Designing a minibinder for a Bacillales universal stress protein

The binder covers a patch on a universal stress protein from Bacillales, made up of the edge of the target's last strand, the loop leading into it, a neighbouring helix and the N-terminus. All structures and outcomes here are a model's predictions, and none has been checked by experiment.

Target sequence: MFKKILVAIDGSEMSDKALEAALSIAKEQGAKVSLLHVGKEVVVPPYMVGEMVYISREYDIDFDEAMKKEGEELLGQAKAKAEKQGIETETIYVKGDPARQIVEQAEENGYQLIVIGSRGLSGFKELMLGSVSHKVSQLANCPVLIVK

Starting binder, 74 residues: EDLEKFEFIVFLRGKDDTLLIFVRPSDDEGKKYKVFVFYFDPDGNPTVHEFEADSISEVLDIIDDSIAFFRRKQ

Predicted starting complex, target first:
């Protein structure tokens, strides 16, 4: 039934639970698992020197490289966990809006199930779904499994 | 390990309706999981079906059947 699964990874406890659920399903179904991390783009705020307004382009580059390095570390840890359970995975790093990238990756690569946590690192209040999981559930064309 | 005592929701959007499947550990004797399948019509009114399961394999079968039924209605 589910043979190609996409798991969203952001390093949160709920993301870790989502990974564990996805690996259990993959083991039961003999599915392939891809691990996705979406690096969020940050608009560097302008700064002032006297009355002049400046935008630092090198700050954007350094931040992007740091975000990518952190994302690749998260993906590496998730991949190692999957390998301990005998599940081969691939890792995917992209930049952009998390909800849009999750949906786009699922559609472009033919994933049959998206697995995400109910809240990510940005989730704080006692909500049933975070903004990413809510948007993905509304936009995706395949089943979305949300781990609480 | 299996999906031990996970709670999770499976969500699938249709053209104007929605499938929502809620899976949780059972509080009752004899069965390990309860599965609630909600078919929401365009007005948001649910039709609810309730199942029990002893394994994640049975839970996944219920999910698969529910998705197949929902897709045939599209």

The binder's first strand pairs with the target's last strand, while its helix lies against the target's helix and N-terminus. Every mutation is in the binder, and each variant is made from and compared with the incumbent, the best design so far.

1. What happens with p.Phe6Thr, in the binder's opening loop, plus p.Phe11Gln and p.Arg13Glu in its first strand? Result: The model makes this variant much less likely to bind. In the incumbent, Phe6 rests on the target's Glu20 and Ala21, Phe11 lies against Ser137, and Arg13 hydrogen-bonds to Asn141 and the backbone of Gln138. The variant cannot be placed reliably. Losing aromatic surface and reversing a charge could both hurt, but their effects cannot be separated.

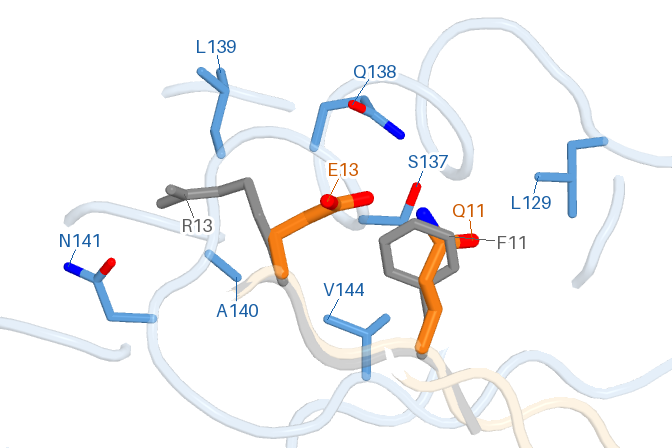
p.Phe11Gln and p.Arg13Glu laid onto the incumbent's pose near target Ser137, Gln138 and Asn141, with old side chains gray, new ones orange and target residues blue. Throughout, dashed lines are the polar contacts of just the one model drawn; the text counts only contacts that most of the models share.

2. How does the binder fare with p.Phe11Leu, p.Phe22Leu in the second strand and p.Ser57Ala in the helix? Result: By the model, it is less likely to bind. Leu11 keeps the contact with target Ser137 and the backbone hydrogen bond to Val144. Position 22 loses its faint touch on target Lys148, Ala57 only grazes Glu28 where serine packed, and binder Arg13 lets go of Asn141. These small losses may add up, with no single mutation identifiable as the cause.

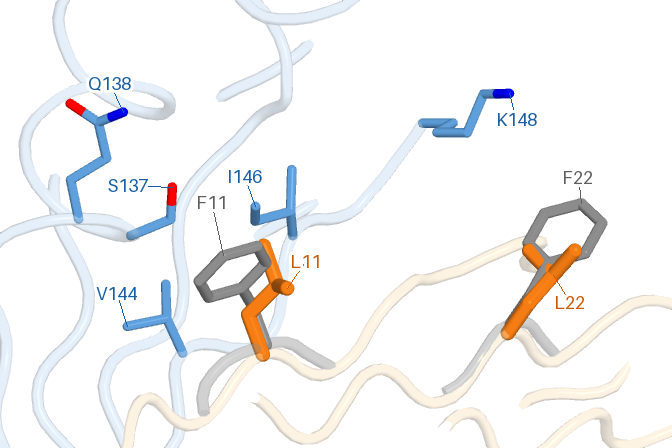
p.Phe11Leu and p.Phe22Leu with target Ser137, Val144, Ile146 and Lys148.

3. What does p.Ile9Thr do in the first strand? Result: Binding becomes more likely in the model, and this variant is the new incumbent. Thr9 keeps the backbone hydrogen bond to target Ile146 but gives up isoleucine's packing on Lys148. The contacts do not explain the gain. Threonine is also beta-branched and suits a strand, so it may preserve the pairing while being more comfortable near water.

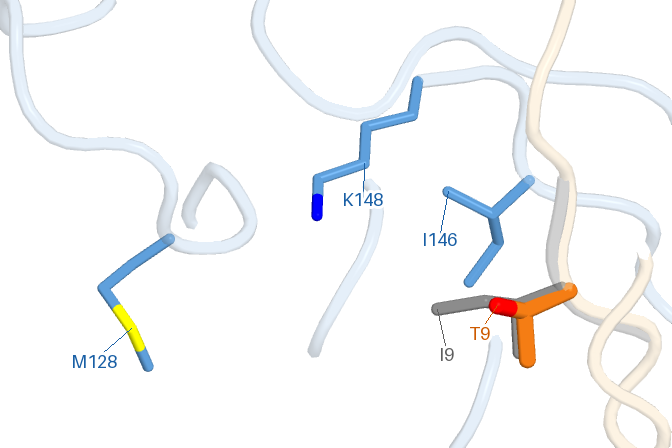
p.Ile9Thr with target Met128, Ile146 and Lys148.

4. What follows from p.Glu1Ser at the N-terminus, p.Val10Leu in the strand and p.Ile56Leu in the helix? Result: The variant is predicted to be more likely to bind, and all three mutations carry forward. Leu10 reaches target Pro143 as well as Leu145, which valine already touched. Position 56 shifts from target Glu28 to Ser24. Ser1 makes a backbone hydrogen bond to Ser24, where glutamate had no lasting contact, and binder Leu3 settles there too. Fuller nonpolar packing is a plausible reason, though the credit belongs to the group.

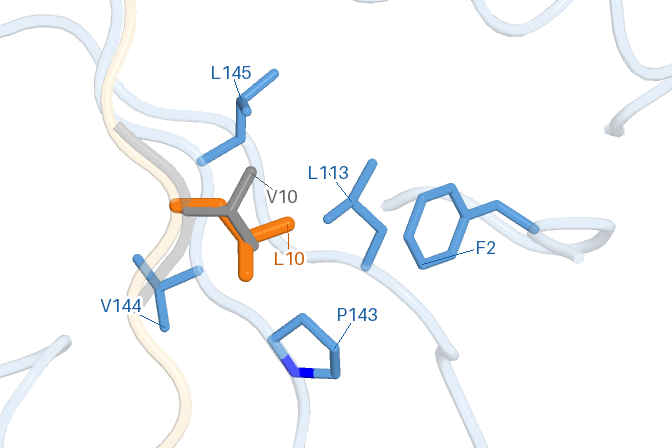
p.Val10Leu with target Phe2, Leu113, Pro143 and Leu145.

5. How does p.Arg13Tyr, further along the strand, compare? Result: It leaves the binder less likely to bind, according to the model. Arg13 packs on target Gln138 and hydrogen-bonds to its backbone and to Asn141. Tyr13 lies against Ser137 and Gln138 without those bonds, and the bond from binder Ser1 also disappears. This polar stretch of the target appears to prefer arginine's flexible hydrogen-bond donor to a ring.

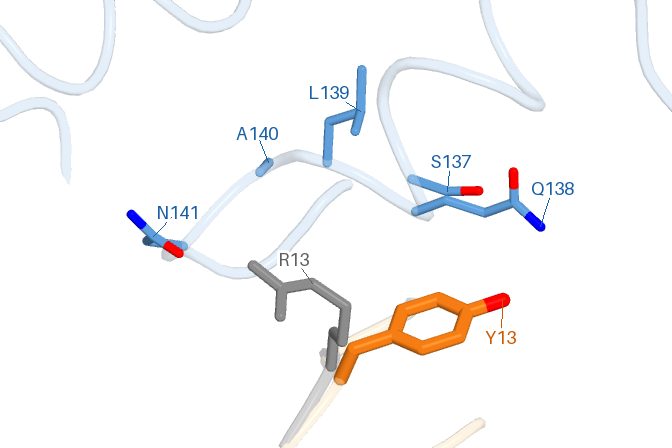
p.Arg13Tyr with target Ser137, Gln138 and Asn141.

6. What if p.Phe6Tyr is combined with p.Leu60Val and p.Ile67Phe in the helix? Result: Predicted binding is far less likely. In the incumbent, Phe6 touches target Lys17, Glu20 and Val147, Leu60 spans Met1, Ile25, Glu28 and Gln29, and Ile67 sits on Phe2 and Pro143. The model finds no dependable arrangement for the variant. Valine may fall short, phenylalanine may crowd its site, or tyrosine's hydroxyl may fit poorly.

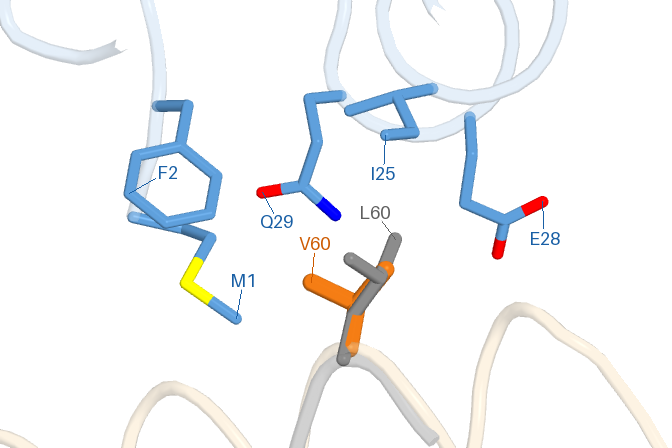
p.Leu60Val laid onto the incumbent's pose, with target Met1, Phe2, Ile25, Glu28 and Gln29.

7. Does p.Ala68Ile, in the helix, make a difference? Result: The modelled likelihood of binding stays about the same, so the incumbent remains. Neither alanine nor isoleucine makes lasting contact with the target, so the added bulk has nothing there to cover. Binder Ser1 and Leu3 leave target Ser24 at no evident cost.

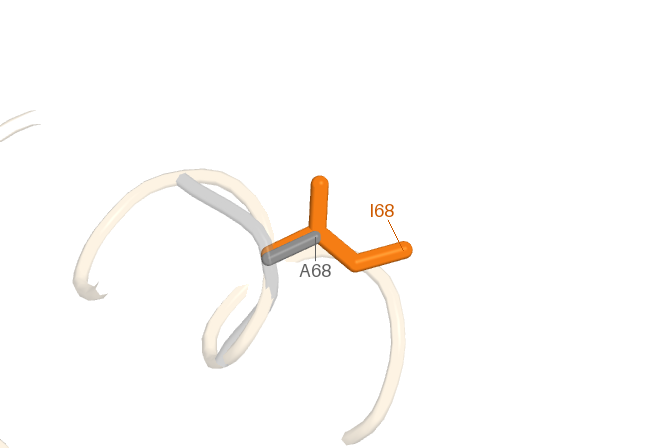
p.Ala68Ile, with no target residue near enough to draw.

8. What is the effect of p.Leu12Tyr in the strand? Result: Variant and incumbent are about equally likely to bind in the model. Tyrosine covers target Cys142 and Pro143 just as leucine does, suggesting room for a ring but no reward for one. Binder Ser1 loses its hydrogen bond, and Leu3 leaves target Ala21.

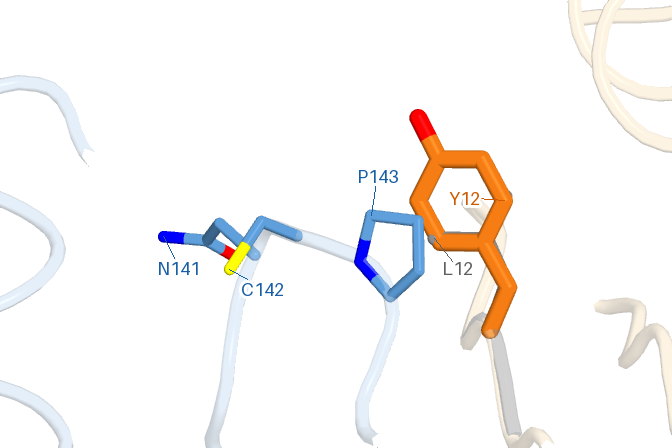
p.Leu12Tyr with target Asn141, Cys142 and Pro143.

9. And p.Phe11Tyr, one position earlier? Result: The model sees little change in the chance of binding. Phe11 in this incumbent touches target Leu127, Leu129, Ser137 and Ile146. Tyr11 keeps all but Leu127, which binder Leu20 picks up, and the backbone bond to Val144 holds. The binder's Ser1 and Leu3 lose contacts again. The extra hydroxyl seems tolerated, but is not carried forward.

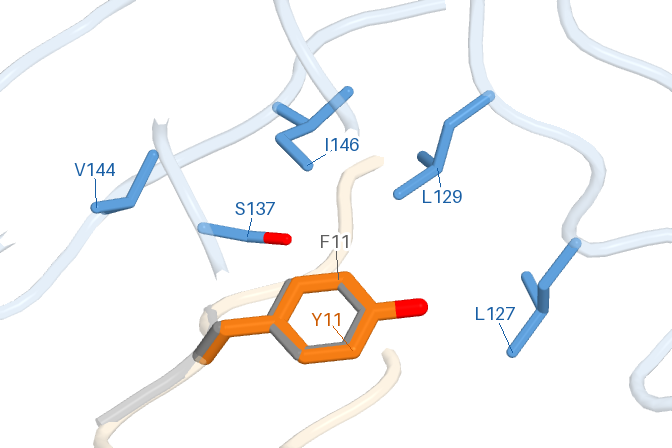
p.Phe11Tyr with target Leu127, Leu129, Ser137, Val144 and Ile146.

10. What happens when p.Phe11Tyr comes with p.Leu12Ile and p.Ile67Leu? Result: This combination is less likely to bind, by the model. Tyr11 retains only target Ser137 and the Val144 backbone bond. Ile12 loses Cys142, Leu67 loses Pro143, and binder Arg13 stops packing on Gln138. Since Tyr11 alone was neutral, the other swaps, or their interplay with it, probably matter. Leucine and isoleucine have the same size but branch differently, which can change what they reach.

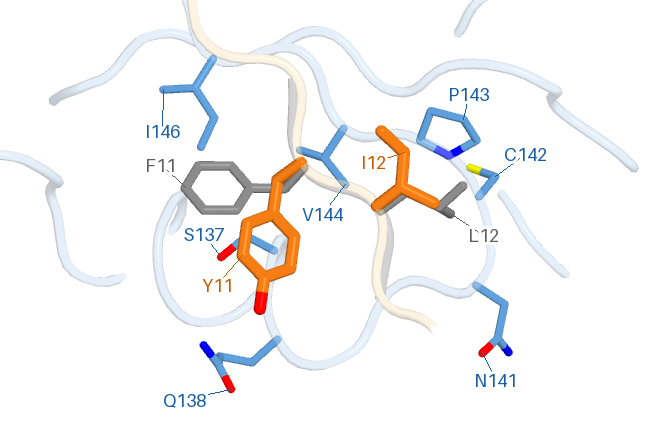
p.Phe11Tyr and p.Leu12Ile with target Ser137, Cys142, Pro143 and Ile146.

11. How does p.Phe22Val, in the second strand, perform? Result: It is predicted to be about as likely to bind as the incumbent, which stays. Neither side chain holds a contact with the target, so the ring appears dispensable for the interface. The hydrogen bond from binder Ser1 is again absent.

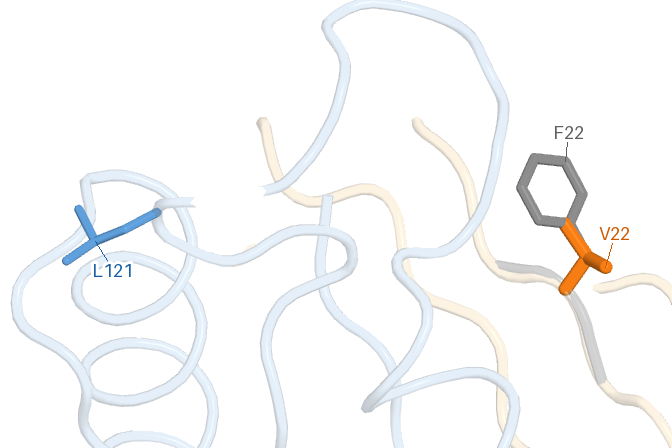
p.Phe22Val with target Leu121.

12. What comes of p.Ser57Leu in the helix? Result: The computed prospect of binding hardly moves. Ser57 hydrogen-bonds to target Glu28, whereas Leu57 merely brushes it, and binder Leu3 leaves Ser24. That hydrogen bond may be worth little because water can satisfy both partners.

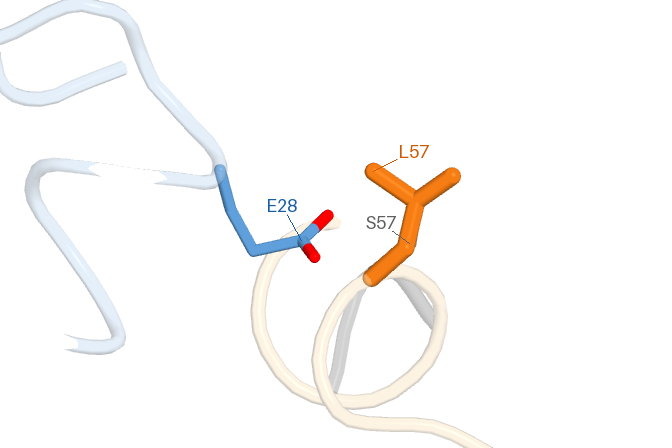
p.Ser57Leu with target Glu28.

13. What does p.Ile67Gly do, later in the helix? Result: The model rates binding as much less likely. Ile67 packs on target Phe2 and Pro143, while Gly67 makes no lasting contact, and the bond from binder Ser1 goes too. Removing the side chain probably uncovers a nonpolar patch, and glycine's flexibility may also weaken the helix.

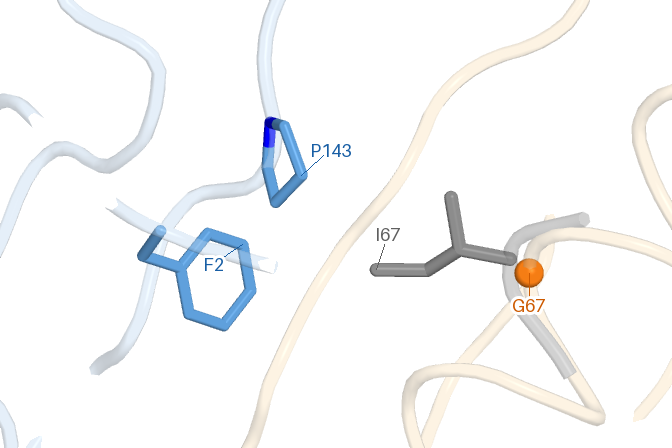
p.Ile67Gly with target Phe2 and Pro143.

14. How is p.Phe8Arg received in the first strand? Result: With it, the design is far less likely to bind in the model. Phe8 lies on target Leu145 and Val147, and the arginine variant has no trustworthy placement. Putting a charge against these hydrophobic side chains probably costs hydration that the site cannot repay.

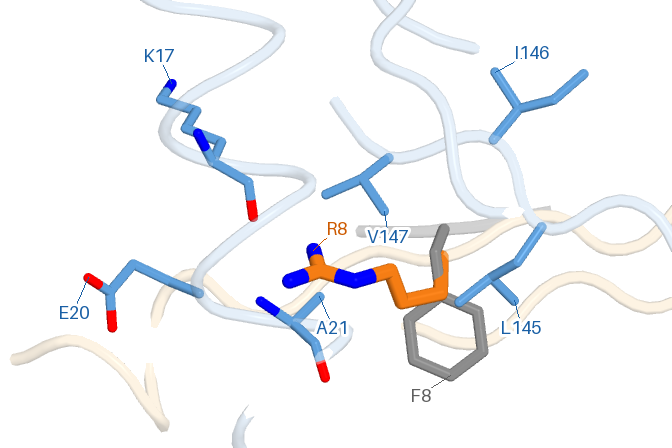
p.Phe8Arg laid onto the incumbent's pose, with target Lys17, Glu20, Ala21, Leu145 and Val147.

15. What about p.Asp64Leu in the helix? Result: The model finds this variant more likely to bind, and it becomes the incumbent. Asp64 touched target Met1. Leu64 reaches Phe2 as well, and binder Leu60 joins it there. A hydrophobic side chain plausibly suits methionine and phenylalanine better than a carboxylate does. The gain comes despite binder Ser1 losing its bond and Phe6 leaving target Val147.

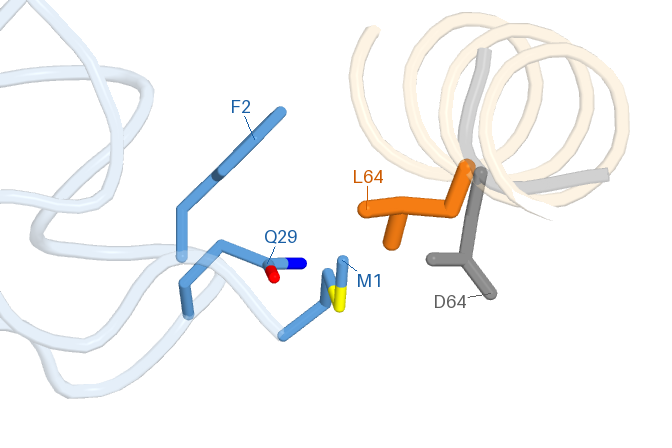
p.Asp64Leu with target Met1, Phe2 and Gln29.

16. How does p.Leu56Lys, earlier in the helix, turn out? Result: Binding is much less likely, by the model. Leu56 now nestles against target Ser24, Ile25 and Glu28, and the lysine variant cannot be positioned with confidence. Glu28 might look like a salt-bridge partner, but the site seems to need nonpolar packing beside Ile25.

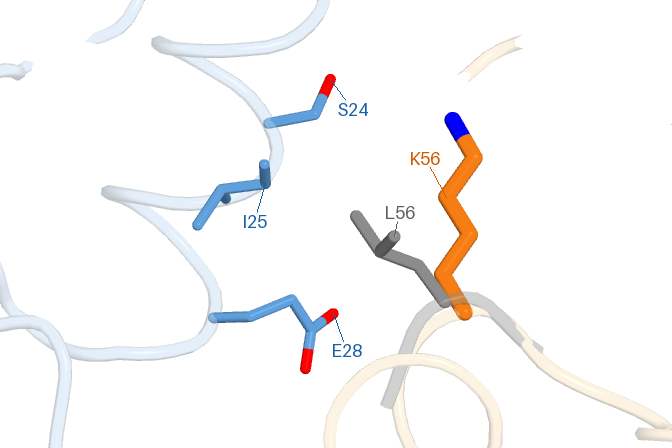
p.Leu56Lys laid onto the incumbent's pose, with target Ser24, Ile25 and Glu28.

17. What does p.Leu56Gly do at the same position? Result: The predicted chance of binding falls steeply. Gly56 loses all of leucine's contacts. Binder Phe6 regains target Val147 and Ser57 hydrogen-bonds to Glu28, without making up the loss. Together with the lysine variant, this suggests that position 56 needs hydrophobic bulk, although glycine may also loosen the helix.

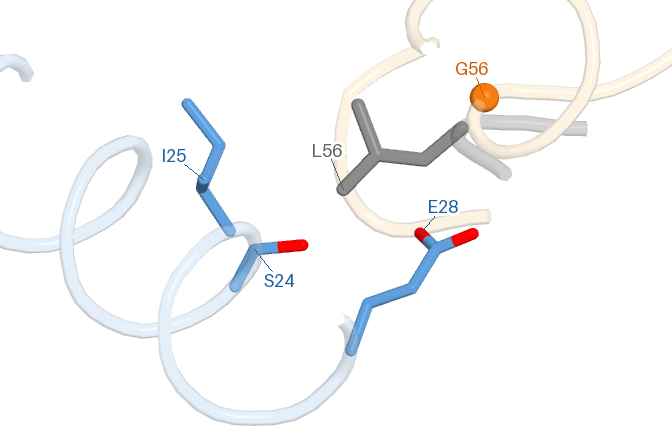
p.Leu56Gly with target Ser24, Ile25 and Glu28.

18. What is the outcome of p.Phe11Ile in the strand? Result: The model judges it about as likely to bind, and the incumbent keeps Phe11. Both side chains pack on target Ser137 and Ile146, and the backbone bond to Val144 persists. An aromatic ring is apparently unnecessary here.

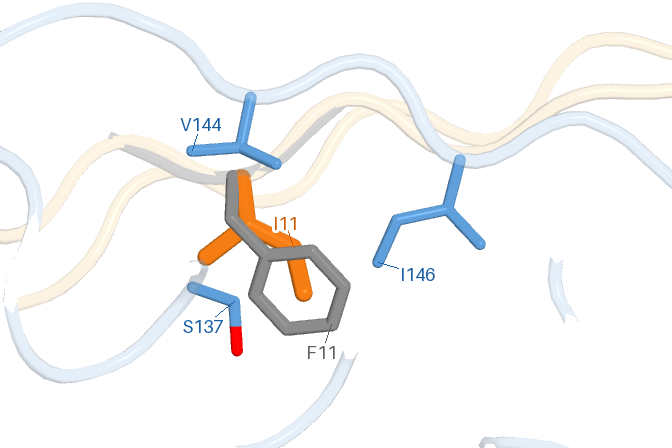
p.Phe11Ile with target Ser137, Val144 and Ile146.

19. What if p.Phe11Ile is joined by p.Phe8Ala and p.Leu64Glu? Result: The variant is less likely to bind, as modelled. Ile11 keeps its contacts, and Ala8 still touches target Leu145 and Val147 with a much smaller side chain. Glu64 keeps Met1 but loses Phe2. Binder Ile67 gains target Met1, but Phe6 leaves Glu20, Leu10 leaves Leu145, and Glu7 loses its salt bridge to Lys148. Because Ile11 alone was neutral, the likely causes are thinner packing at position 8, the returning charge at 64, or both.

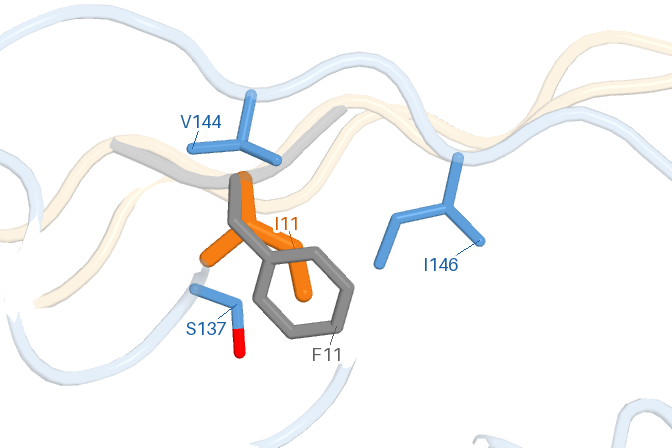
p.Phe11Ile with target Ser137, Val144 and Ile146.

The best design overall is variant 15, which carries p.Glu1Ser, p.Ile9Thr, p.Val10Leu, p.Ile56Leu and p.Asp64Leu. By the model, it is far more likely to bind than the starting design, and its interface is predicted with confidence.

Final binder: SDLEKFEFTLFLRGKDDTLLIFVRPSDDEGKKYKVFVFYFDPDGNPTVHEFEADSLSEVLDIILDSIAFFRRKQ

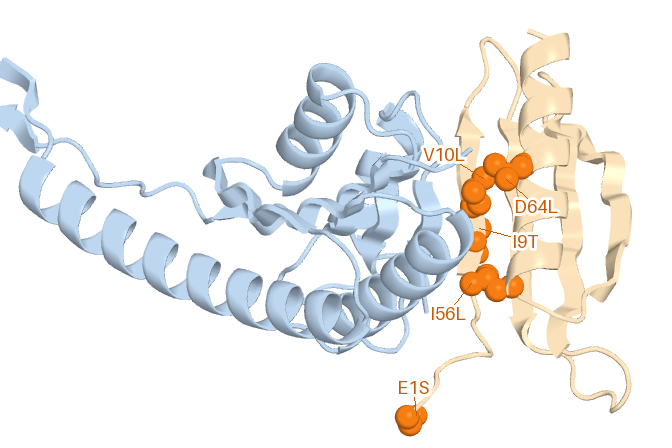
The final complex, with the target pale blue, the binder pale orange and side chains that differ from the start as orange spheres.

For this target, the predictions favor a binder strand whose positions 7, 9 and 11 pair through their backbones with target Lys148, Ile146 and Val144. They favor hydrophobic side chains along it: Phe8 on target Leu145 and Val147, Leu10 on Pro143 and Leu145, and leucine or tyrosine at 12 on Cys142 and Pro143. Position 11 accepts phenylalanine, tyrosine or isoleucine. Threonine is preferred to isoleucine at 9, and arginine to tyrosine at 13, where it hydrogen-bonds to the target's Gln138 backbone. Binder Phe6 covers the target's helix, though it was never changed alone.

On the binder's helix, the predictions favor a continuous aliphatic face, with Leu56 and Leu60 against target Ile25 and Glu28, and Ile63, Leu64 and Ile67 around Phe2. Binder positions 22, 57 and 68 tolerate the single changes tried, and the Ser1 hydrogen bond appears dispensable. The choices to avoid, by the model, are arginine at 8, lysine at 56, an acidic residue at 64, and glycine at 56 or 67.